# Designing a nanobody against a NifU C-terminal domain protein

The target is a NIF system FeS cluster assembly NifU C-terminal domain-containing protein from Candidatus Uhrbacteria, possibly just one domain of it.

Target sequence: MDARLQIEEGIAHLKPILASAGRAIDVVEVATPKAVIRLSGFCGGCACSDSYKQGLRDLIAERCPELTDISFIEV

Starting nanobody: QVQLQESGGGLVQAGGSLRLSCAASGIDIKYFDVAWYRQTPGKQRERIAIISTSGSTDYVDSVKGRFTISRDDAKNTMYLQMNSLIPEDTAVYYCNLRHTFGGAIHQFWGRGTQVTVSS

Computed backbone of the complex, before any changes:
Amino acid sequence: MDARLQIEEGIAHLKPILASAGRAIDVVEVATPKAVIRLSGFCGGCACSDSYKQGLRDLIAERCPELTDISFIEV
Amino acid sequence: QVQLQESGGGLVQAGGSLRLSCAASGIDIKYFDVAWYRQTPGKQRERIAIISTSGSTDYVDSVKGRFTISRDDAKNTMYLQMNSLIPEDTAVYYCNLRHTFGGAIHQFWGRGTQVTVSS
Repeated sequence: MDARLQIEEGIAHLKPILASAGRAIDVVEVATPKAVIRLSGFCGGCACSDSYKQGLRDLIAERCPELTDISFIEV
Repeated sequence: QVQLQESGGGLVQAGGSLRLSCAASGIDIKYFDVAWYRQTPGKQRERIAIISTSGSTDYVDSVKGRFTISRDDAKNTMYLQMNSLIPEDTAVYYCNLRHTFGGAIHQFWGRGTQVTVSS
């Protein structure tokens, strides 16, 4: 199973919610054990981006446990 | 654009019934807990019924046994069947969607529909 596809499927329903607020989540890179995810349009270090980071860590831990090194790029 | 549209409100005699509908567009309700709230002038909006993504329901005591919440995820629509109506049920009724991802909470509200119960 493609780990990138598993992450994309797990967040697909969030994309219209985020887009209505000018926000986006993009999977930048998946190279086991690493995943790099970009958060766009969030408040830059505010609590709202931290909530989404935790949701993404939980999603990845459940669906792609081999990805143990998760990095976020906030733009 | 996410939009929720209530329908089915109106004027009804005490003891009567109404069925409220809430149709969603721009979002898939299957990912959300769905709820009905109501509000009378000068008071806080209160949640009267909720149905979770798993189908579990909960009601406030004042409507238990009289109101039934339901969802049809395939039609992207939720419902409130209101039986044995009393004048105290007079309010604006709102549908609500709530989703949590990690610690983030997403909510959407309908515009509201008036229900008036005459004695």

The site was mostly helical, spanning target residues His13 to Ala21 and Cys48 to Leu59, with Arg23 and Phe42 in loops. Numbering is sequential along each chain and follows no antibody scheme. All structures and binding effects here were computed, and none has been tested experimentally.

Every swap was in the nanobody's CDR1 (positions 26 to 32 here) or CDR3 (99 to 108). The starting design served as the first running best.

## Step 1: tyrosine 31 to phenylalanine, glycine 102 to glutamate, glycine 103 to serine

These swaps were predicted to impair binding. Tyr31 had rested against target His13, while both glycines grazed target Ser51. Side chains may have crowded that approach, but the variant could not be placed reliably.

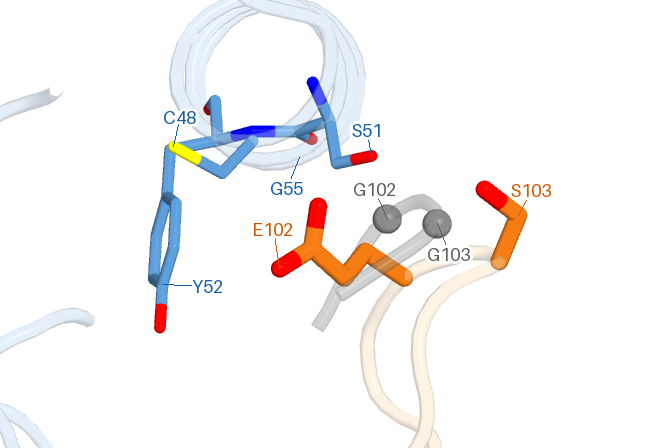
Glu102 and Ser103 overlaid on the earlier pose near target Ser51 and Gly55, with old side chains gray, new ones orange and target residues blue. Only one of the repeated predictions is pictured each time, with dashes for its possible hydrogen bonds; a bond that most other predictions lack is treated as absent in the text.

## Step 2: phenylalanine 32 to isoleucine, glycine 102 to glutamate, alanine 104 to valine

The calculation strongly disfavored this set. Phe32 had leaned on target Ile17, and Ala104 on target Tyr52. Both replacements branch close to the backbone, which may have strained the loops, though no dependable pose emerged.

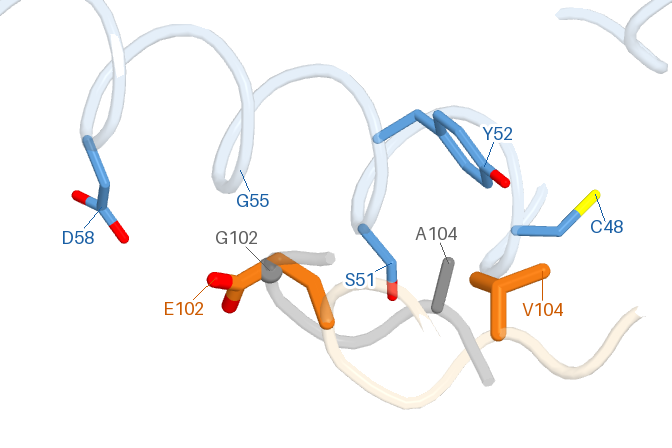
Glu102 and Val104 near target Ser51, Tyr52 and Gly55.

## Step 3: tyrosine 31 to lysine, glycine 103 to lysine, histidine 106 to threonine

The variant was inferior by the score. His106 had touched target Ile17 and Tyr52 and hydrogen-bonded to the latter. Threonine might not reach as far, but the new contacts were uncertain.

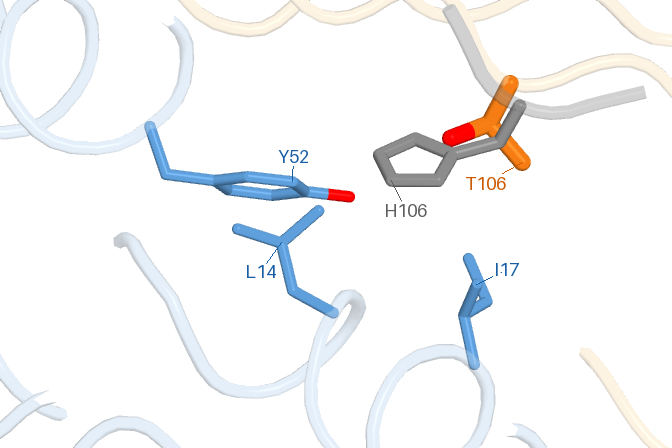
Thr106 near target Leu14, Ile17 and Tyr52.

## Step 4: phenylalanine 101 to tryptophan, glycine 103 to threonine, alanine 104 to glycine

This combination was computed to be unfavorable, with no trustworthy pose. Phe101 had nestled among target Leu14, Tyr52, Gly55 and Leu56. Tryptophan may have overfilled that hydrophobic patch, while glycine removed the methyl group facing Tyr52.

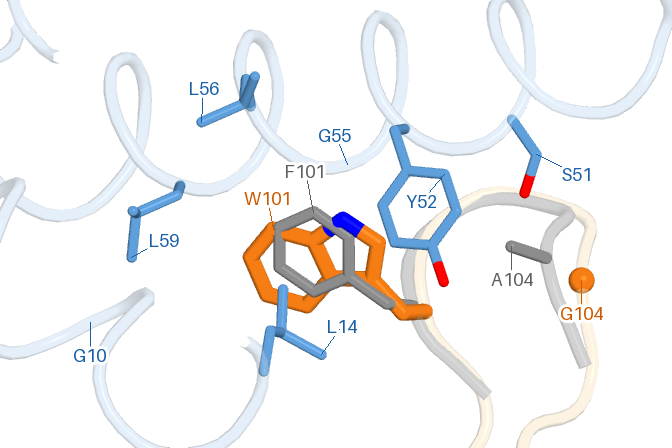
Trp101 and Gly104 near target Leu14, Tyr52 and Leu56.

## Step 5: phenylalanine 32 to isoleucine, phenylalanine 101 to leucine, phenylalanine 108 to tyrosine

Binding was predicted to be greatly impaired. Phe32 and Phe108 had both met target Ile17, so the set disturbed that contact and the Phe101 patch together. The uncertain pose could not show which mattered more.

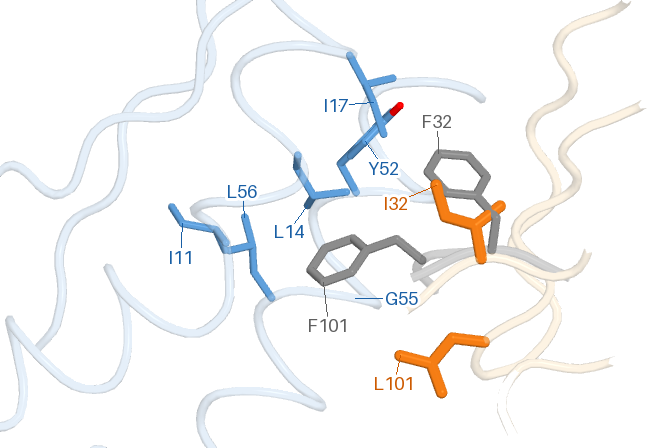
Leu101 and Ile32 overlaid on the earlier pose near target Leu14, Ile17 and Tyr52.

## Step 6: phenylalanine 32 to leucine, glycine 102 to glutamine, histidine 106 to leucine

The calculation disfavored these swaps and found no convincing placement. Leucine's side chain could not have kept the hydrogen bond from His106 to target Tyr52, one possible cost. The starting design remained the running best.

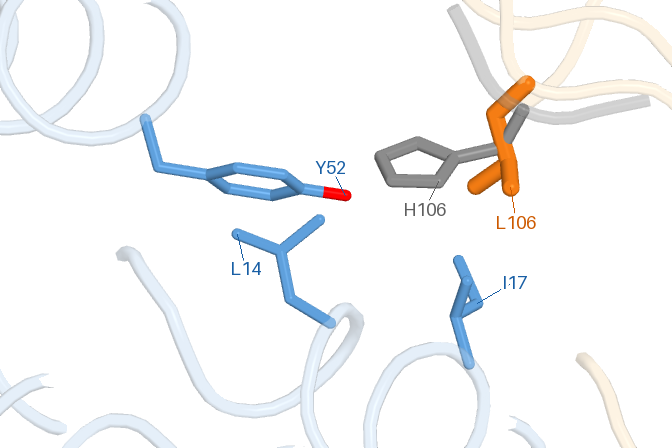
Leu106 overlaid on the earlier pose near target Ile17 and Tyr52.

## Step 7: histidine 106 to aspartate, glutamine 107 to glutamate

The pair was predicted to improve binding greatly and became the running best. Asp106 gave up histidine's packing against target Tyr52 but kept the hydrogen bond and the contact with target Ile17. A carboxylate is a good acceptor for a tyrosine hydroxyl. Position 107 made no lasting contact before or after.

Elsewhere, Phe101 reached target Leu59 and Phe108 met target Ser20, while Ile27 left Ile17. CDR3 may have seated better, though neither swap was tested alone.

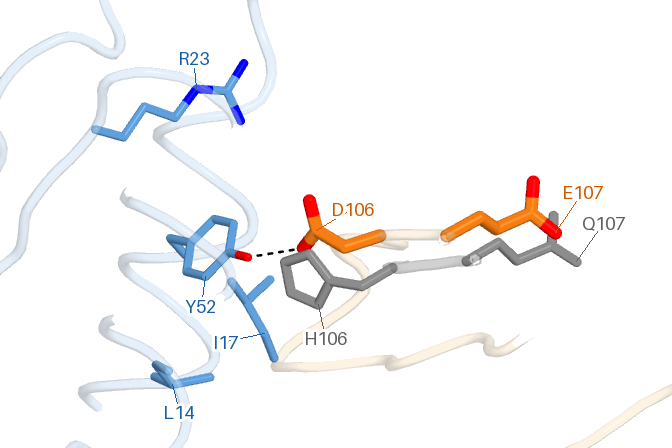
Asp106 and Glu107 with target Ile17, Arg23 and Tyr52.

## Step 8: alanine 104 to leucine, isoleucine 105 to threonine, aspartate 106 to phenylalanine

By the score, this set was far inferior to the running best. Phenylalanine replaced a small hydrogen-bonding group with a bulky ring, perhaps too large between target Ile17 and Tyr52. No reliable pose confirmed that.

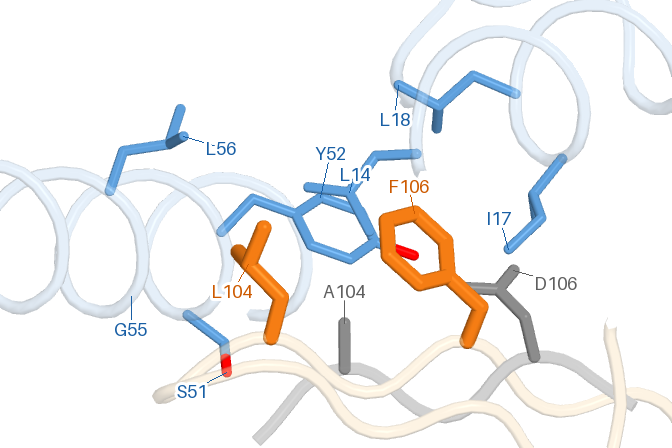
Phe106 and Leu104 near target Ile17, Ser51 and Tyr52.

## Step 9: phenylalanine 32 to alanine, alanine 104 to leucine, isoleucine 105 to threonine

This set was computed to be favorable and became the running best. Ala32 lost phenylalanine's contact with target Ile17, but Ile27 regained its own. Leu104 still met target Tyr52, offering a larger nonpolar side chain, and position 105 still had no stable contact.

Gly102 gained a backbone-to-backbone hydrogen bond with Tyr52, while Ile27 left target Pro16 and His99 lost its bond and packing with target His13. Since the swaps at 104 and 105 also appeared in step 8, Phe106 may have been the problem there, although position 32 differed too.

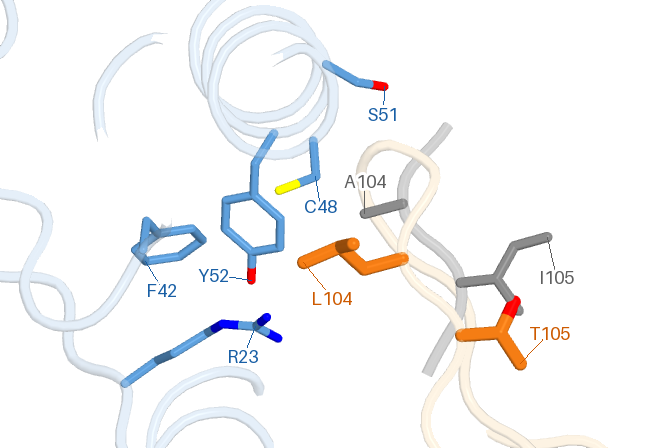
Leu104 and Thr105 with target Phe42, Cys48 and Tyr52.

## Step 10: tyrosine 31 to isoleucine, phenylalanine 101 to tryptophan, glycine 103 to alanine

These swaps were strongly disfavored by the calculation, and the pose was uncertain. They removed the ring lying against target His13 and again enlarged position 101, whose patch now included target Leu59.

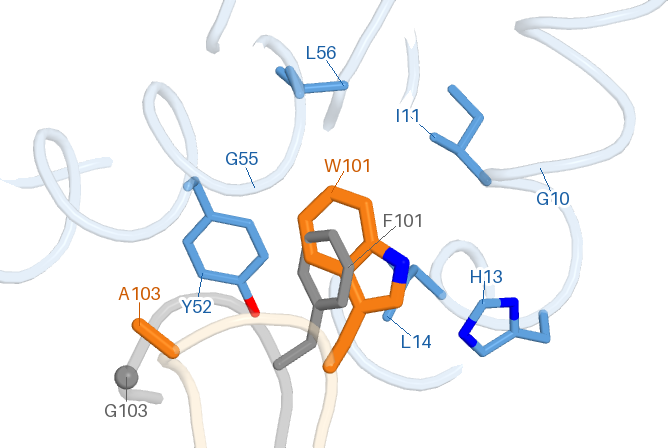
Trp101 and Ala103 near target Leu14, Tyr52 and Leu56.

## Step 11: isoleucine 27 to tyrosine, glycine 103 to tyrosine, aspartate 106 to threonine

A large impairment of binding was predicted. Ile27 and Asp106 had both touched target Ile17, and Gly103 had skimmed target Ser51. The added rings may have lacked room, but no firm placement was found.

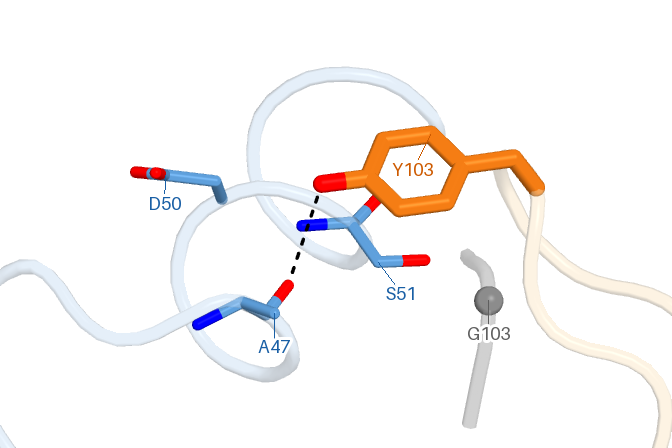
Tyr103 near target Ala47, Asp50 and Ser51.

## Step 12: histidine 99 to leucine, phenylalanine 101 to tryptophan, glycine 102 to serine

The result was far inferior by the score and lacked a credible pose. His99 had been resting on target Ile17, and Gly102's backbone had bonded to target Ser51 and Tyr52. That geometry may depend on glycine's flexibility.

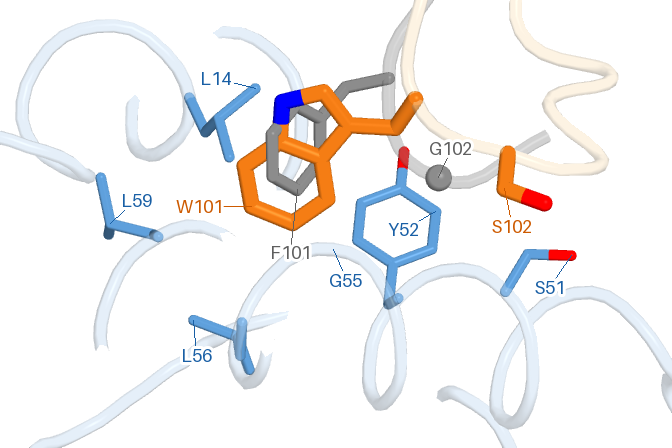
Trp101 and Ser102 near target Ser51, Tyr52 and Leu56.

## Step 13: glycine 26 to alanine, phenylalanine 101 to serine, glycine 102 to asparagine

This set was computed to be highly unfavorable. Gly26 had only brushed target Pro16, so losing the Phe101 ring and the bonded Gly102 seemed likelier causes. The new arrangement was unresolved.

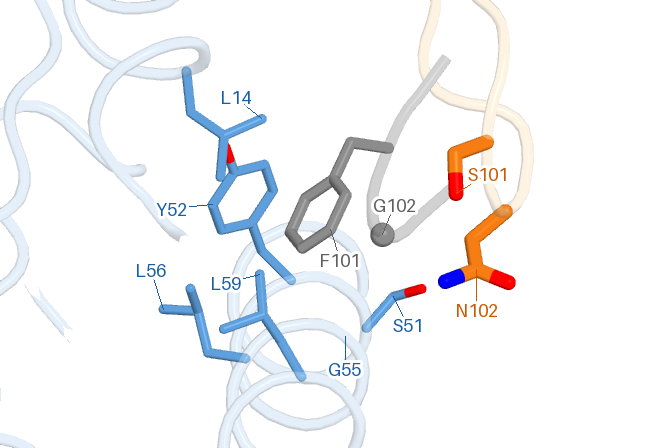
Ser101 and Asn102 overlaid on the earlier pose near target Leu14, Ser51 and Tyr52.

## Step 14: phenylalanine 101 to lysine, glycine 103 to lysine

The calculation heavily disfavored the pair. Burying a charge among the target leucines that had surrounded Phe101 would be costly, although no dependable pose showed where the lysines went.

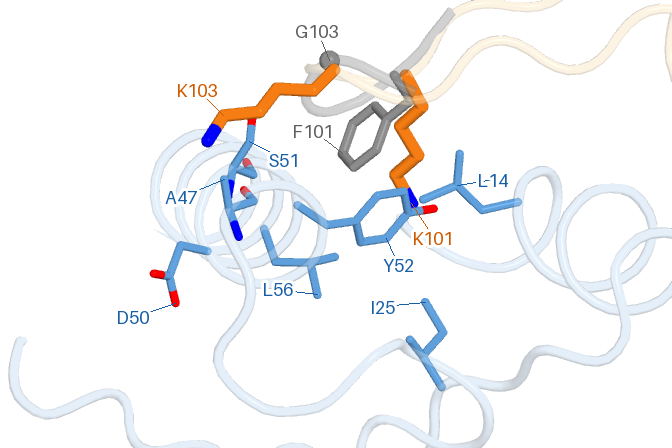
Lys101 and Lys103 overlaid on the earlier pose near target Leu14, Asp50 and Tyr52.

## Step 15: histidine 99 to asparagine, phenylalanine 101 to serine

These swaps were predicted to impair binding severely, and placement was again doubtful. Smaller polar groups probably covered less of target Ile17 and the leucine-lined patch than the rings had.

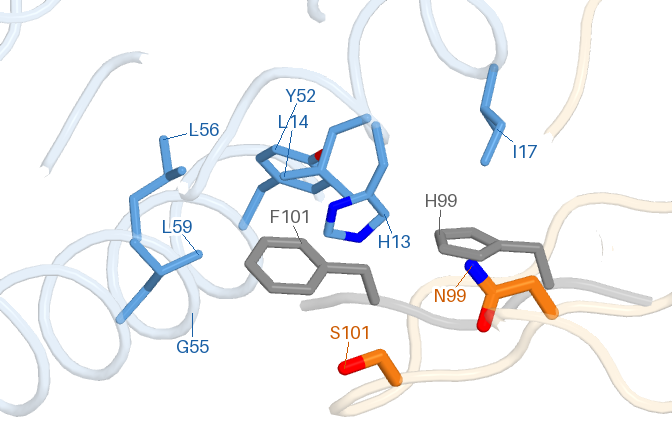
Ser101 and Asn99 overlaid on the earlier pose near target Leu14, Ile17 and Leu56.

## Step 16: isoleucine 27 to valine, tyrosine 31 to alanine, leucine 104 to isoleucine

This variant was far inferior by the score. Val27 kept the contact with target Ile17, and Ile104 touched target Cys48 as well as Tyr52. Ala31, however, no longer reached target His13, a plausible but unisolated cause that the added contact did not offset.

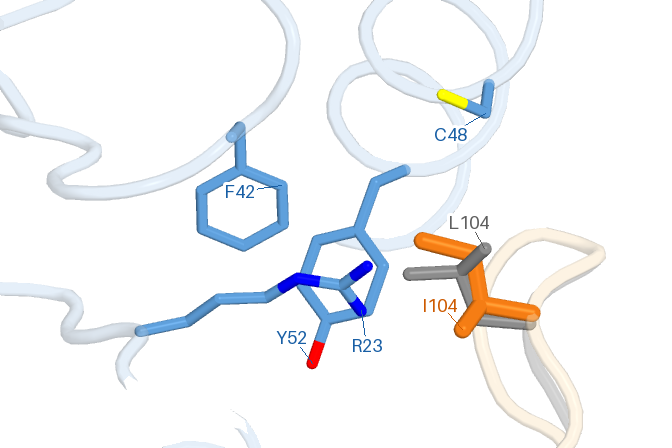
Ile104 with target Phe42, Cys48 and Tyr52.

## Step 17: phenylalanine 101 to tryptophan, leucine 104 to proline

The pair was computed to be very unfavorable, with no settled pose. Both original residues had pressed on target Tyr52. Tryptophan may have crowded it, and proline may have distorted the loop.

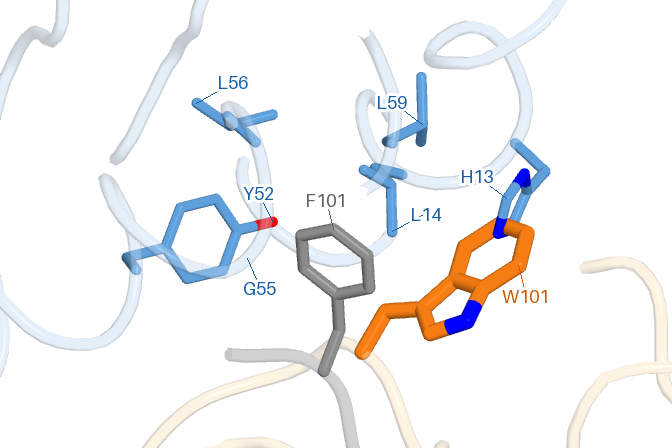
Trp101 overlaid on the earlier pose near target Leu14, Tyr52 and Leu59.

## Step 18: tyrosine 31 to arginine, phenylalanine 101 to tyrosine, glycine 102 to arginine

The calculation strongly disfavored this trio and could not place it confidently. Tyr101 added a hydroxyl where phenylalanine had met target leucines, and the arginines replaced residues contacting target His13, Ser51 and Tyr52.

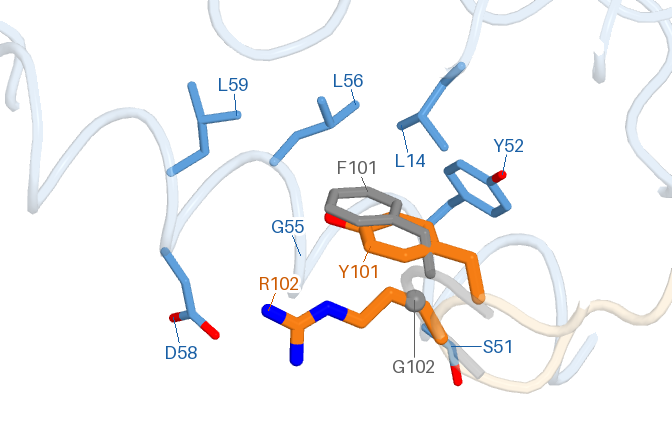
Tyr101 and Arg102 near target Tyr52, Asp58 and Leu59.

## Step 19: tyrosine 31 to isoleucine, glycine 102 to proline, glycine 103 to aspartate

These swaps were predicted to impair binding sharply. Proline is rigid and lacks a backbone NH, so it might have disrupted Gly102's bonds to target Ser51 and Tyr52. The pose was too uncertain to tell.

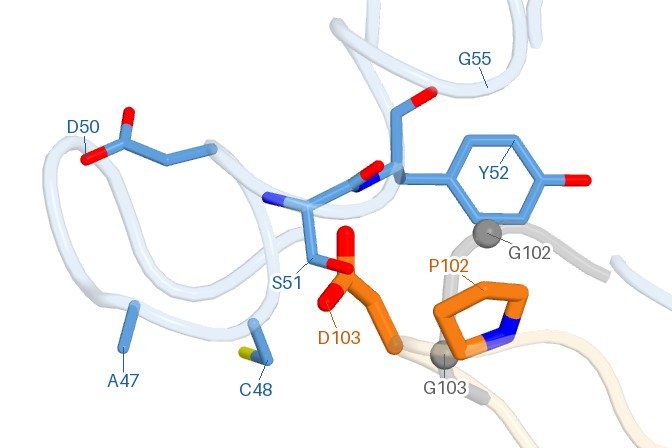
Pro102 and Asp103 overlaid on the earlier pose near target Asp50, Ser51 and Tyr52.

## What this target wants from a binder

The overall best came from step 9 and carried Ala32, Leu104, Thr105, Asp106 and Glu107. It was far superior to the start by the score, with a moderately confident predicted interface.

Final nanobody: QVQLQESGGGLVQAGGSLRLSCAASGIDIKYADVAWYRQTPGKQRERIAIISTSGSTDYVDSVKGRFTISRDDAKNTMYLQMNSLIPEDTAVYYCNLRHTFGGLTDEFWGRGTQVTVSS

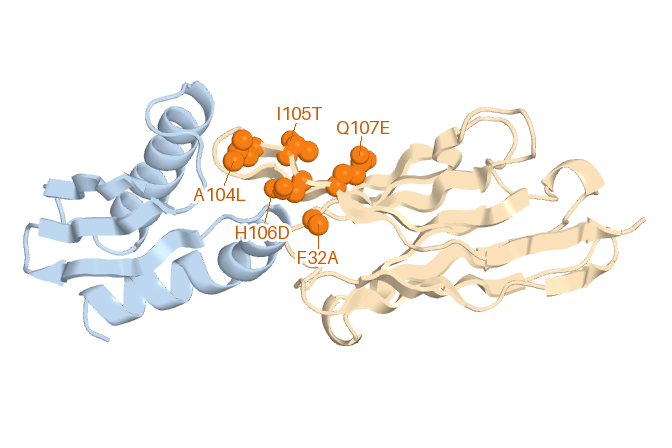
The final complex, with the target pale blue, the nanobody pale orange and side chains that differ from the start as orange spheres.

The predictions favored phenylalanine at 101, against target Leu14, Tyr52, Gly55, Leu56 and Leu59. They also favored glycines at 102 and 103, with the backbone of 102 bonding to target Ser51 and Tyr52, and nonpolar leucine at 104 beside Tyr52. Target Ile17 was covered by Ile27, His99, Phe108 and the small, acidic Asp106, while the Tyr31 ring covered target His13. Position 32 could be small.

The calculations argued against larger, smaller or charged residues at 101, side chains at 102 or 103, replacing Tyr31, and hydrophobic bulk at 106. Because swaps always came in groups, each of these preferences remains an inference.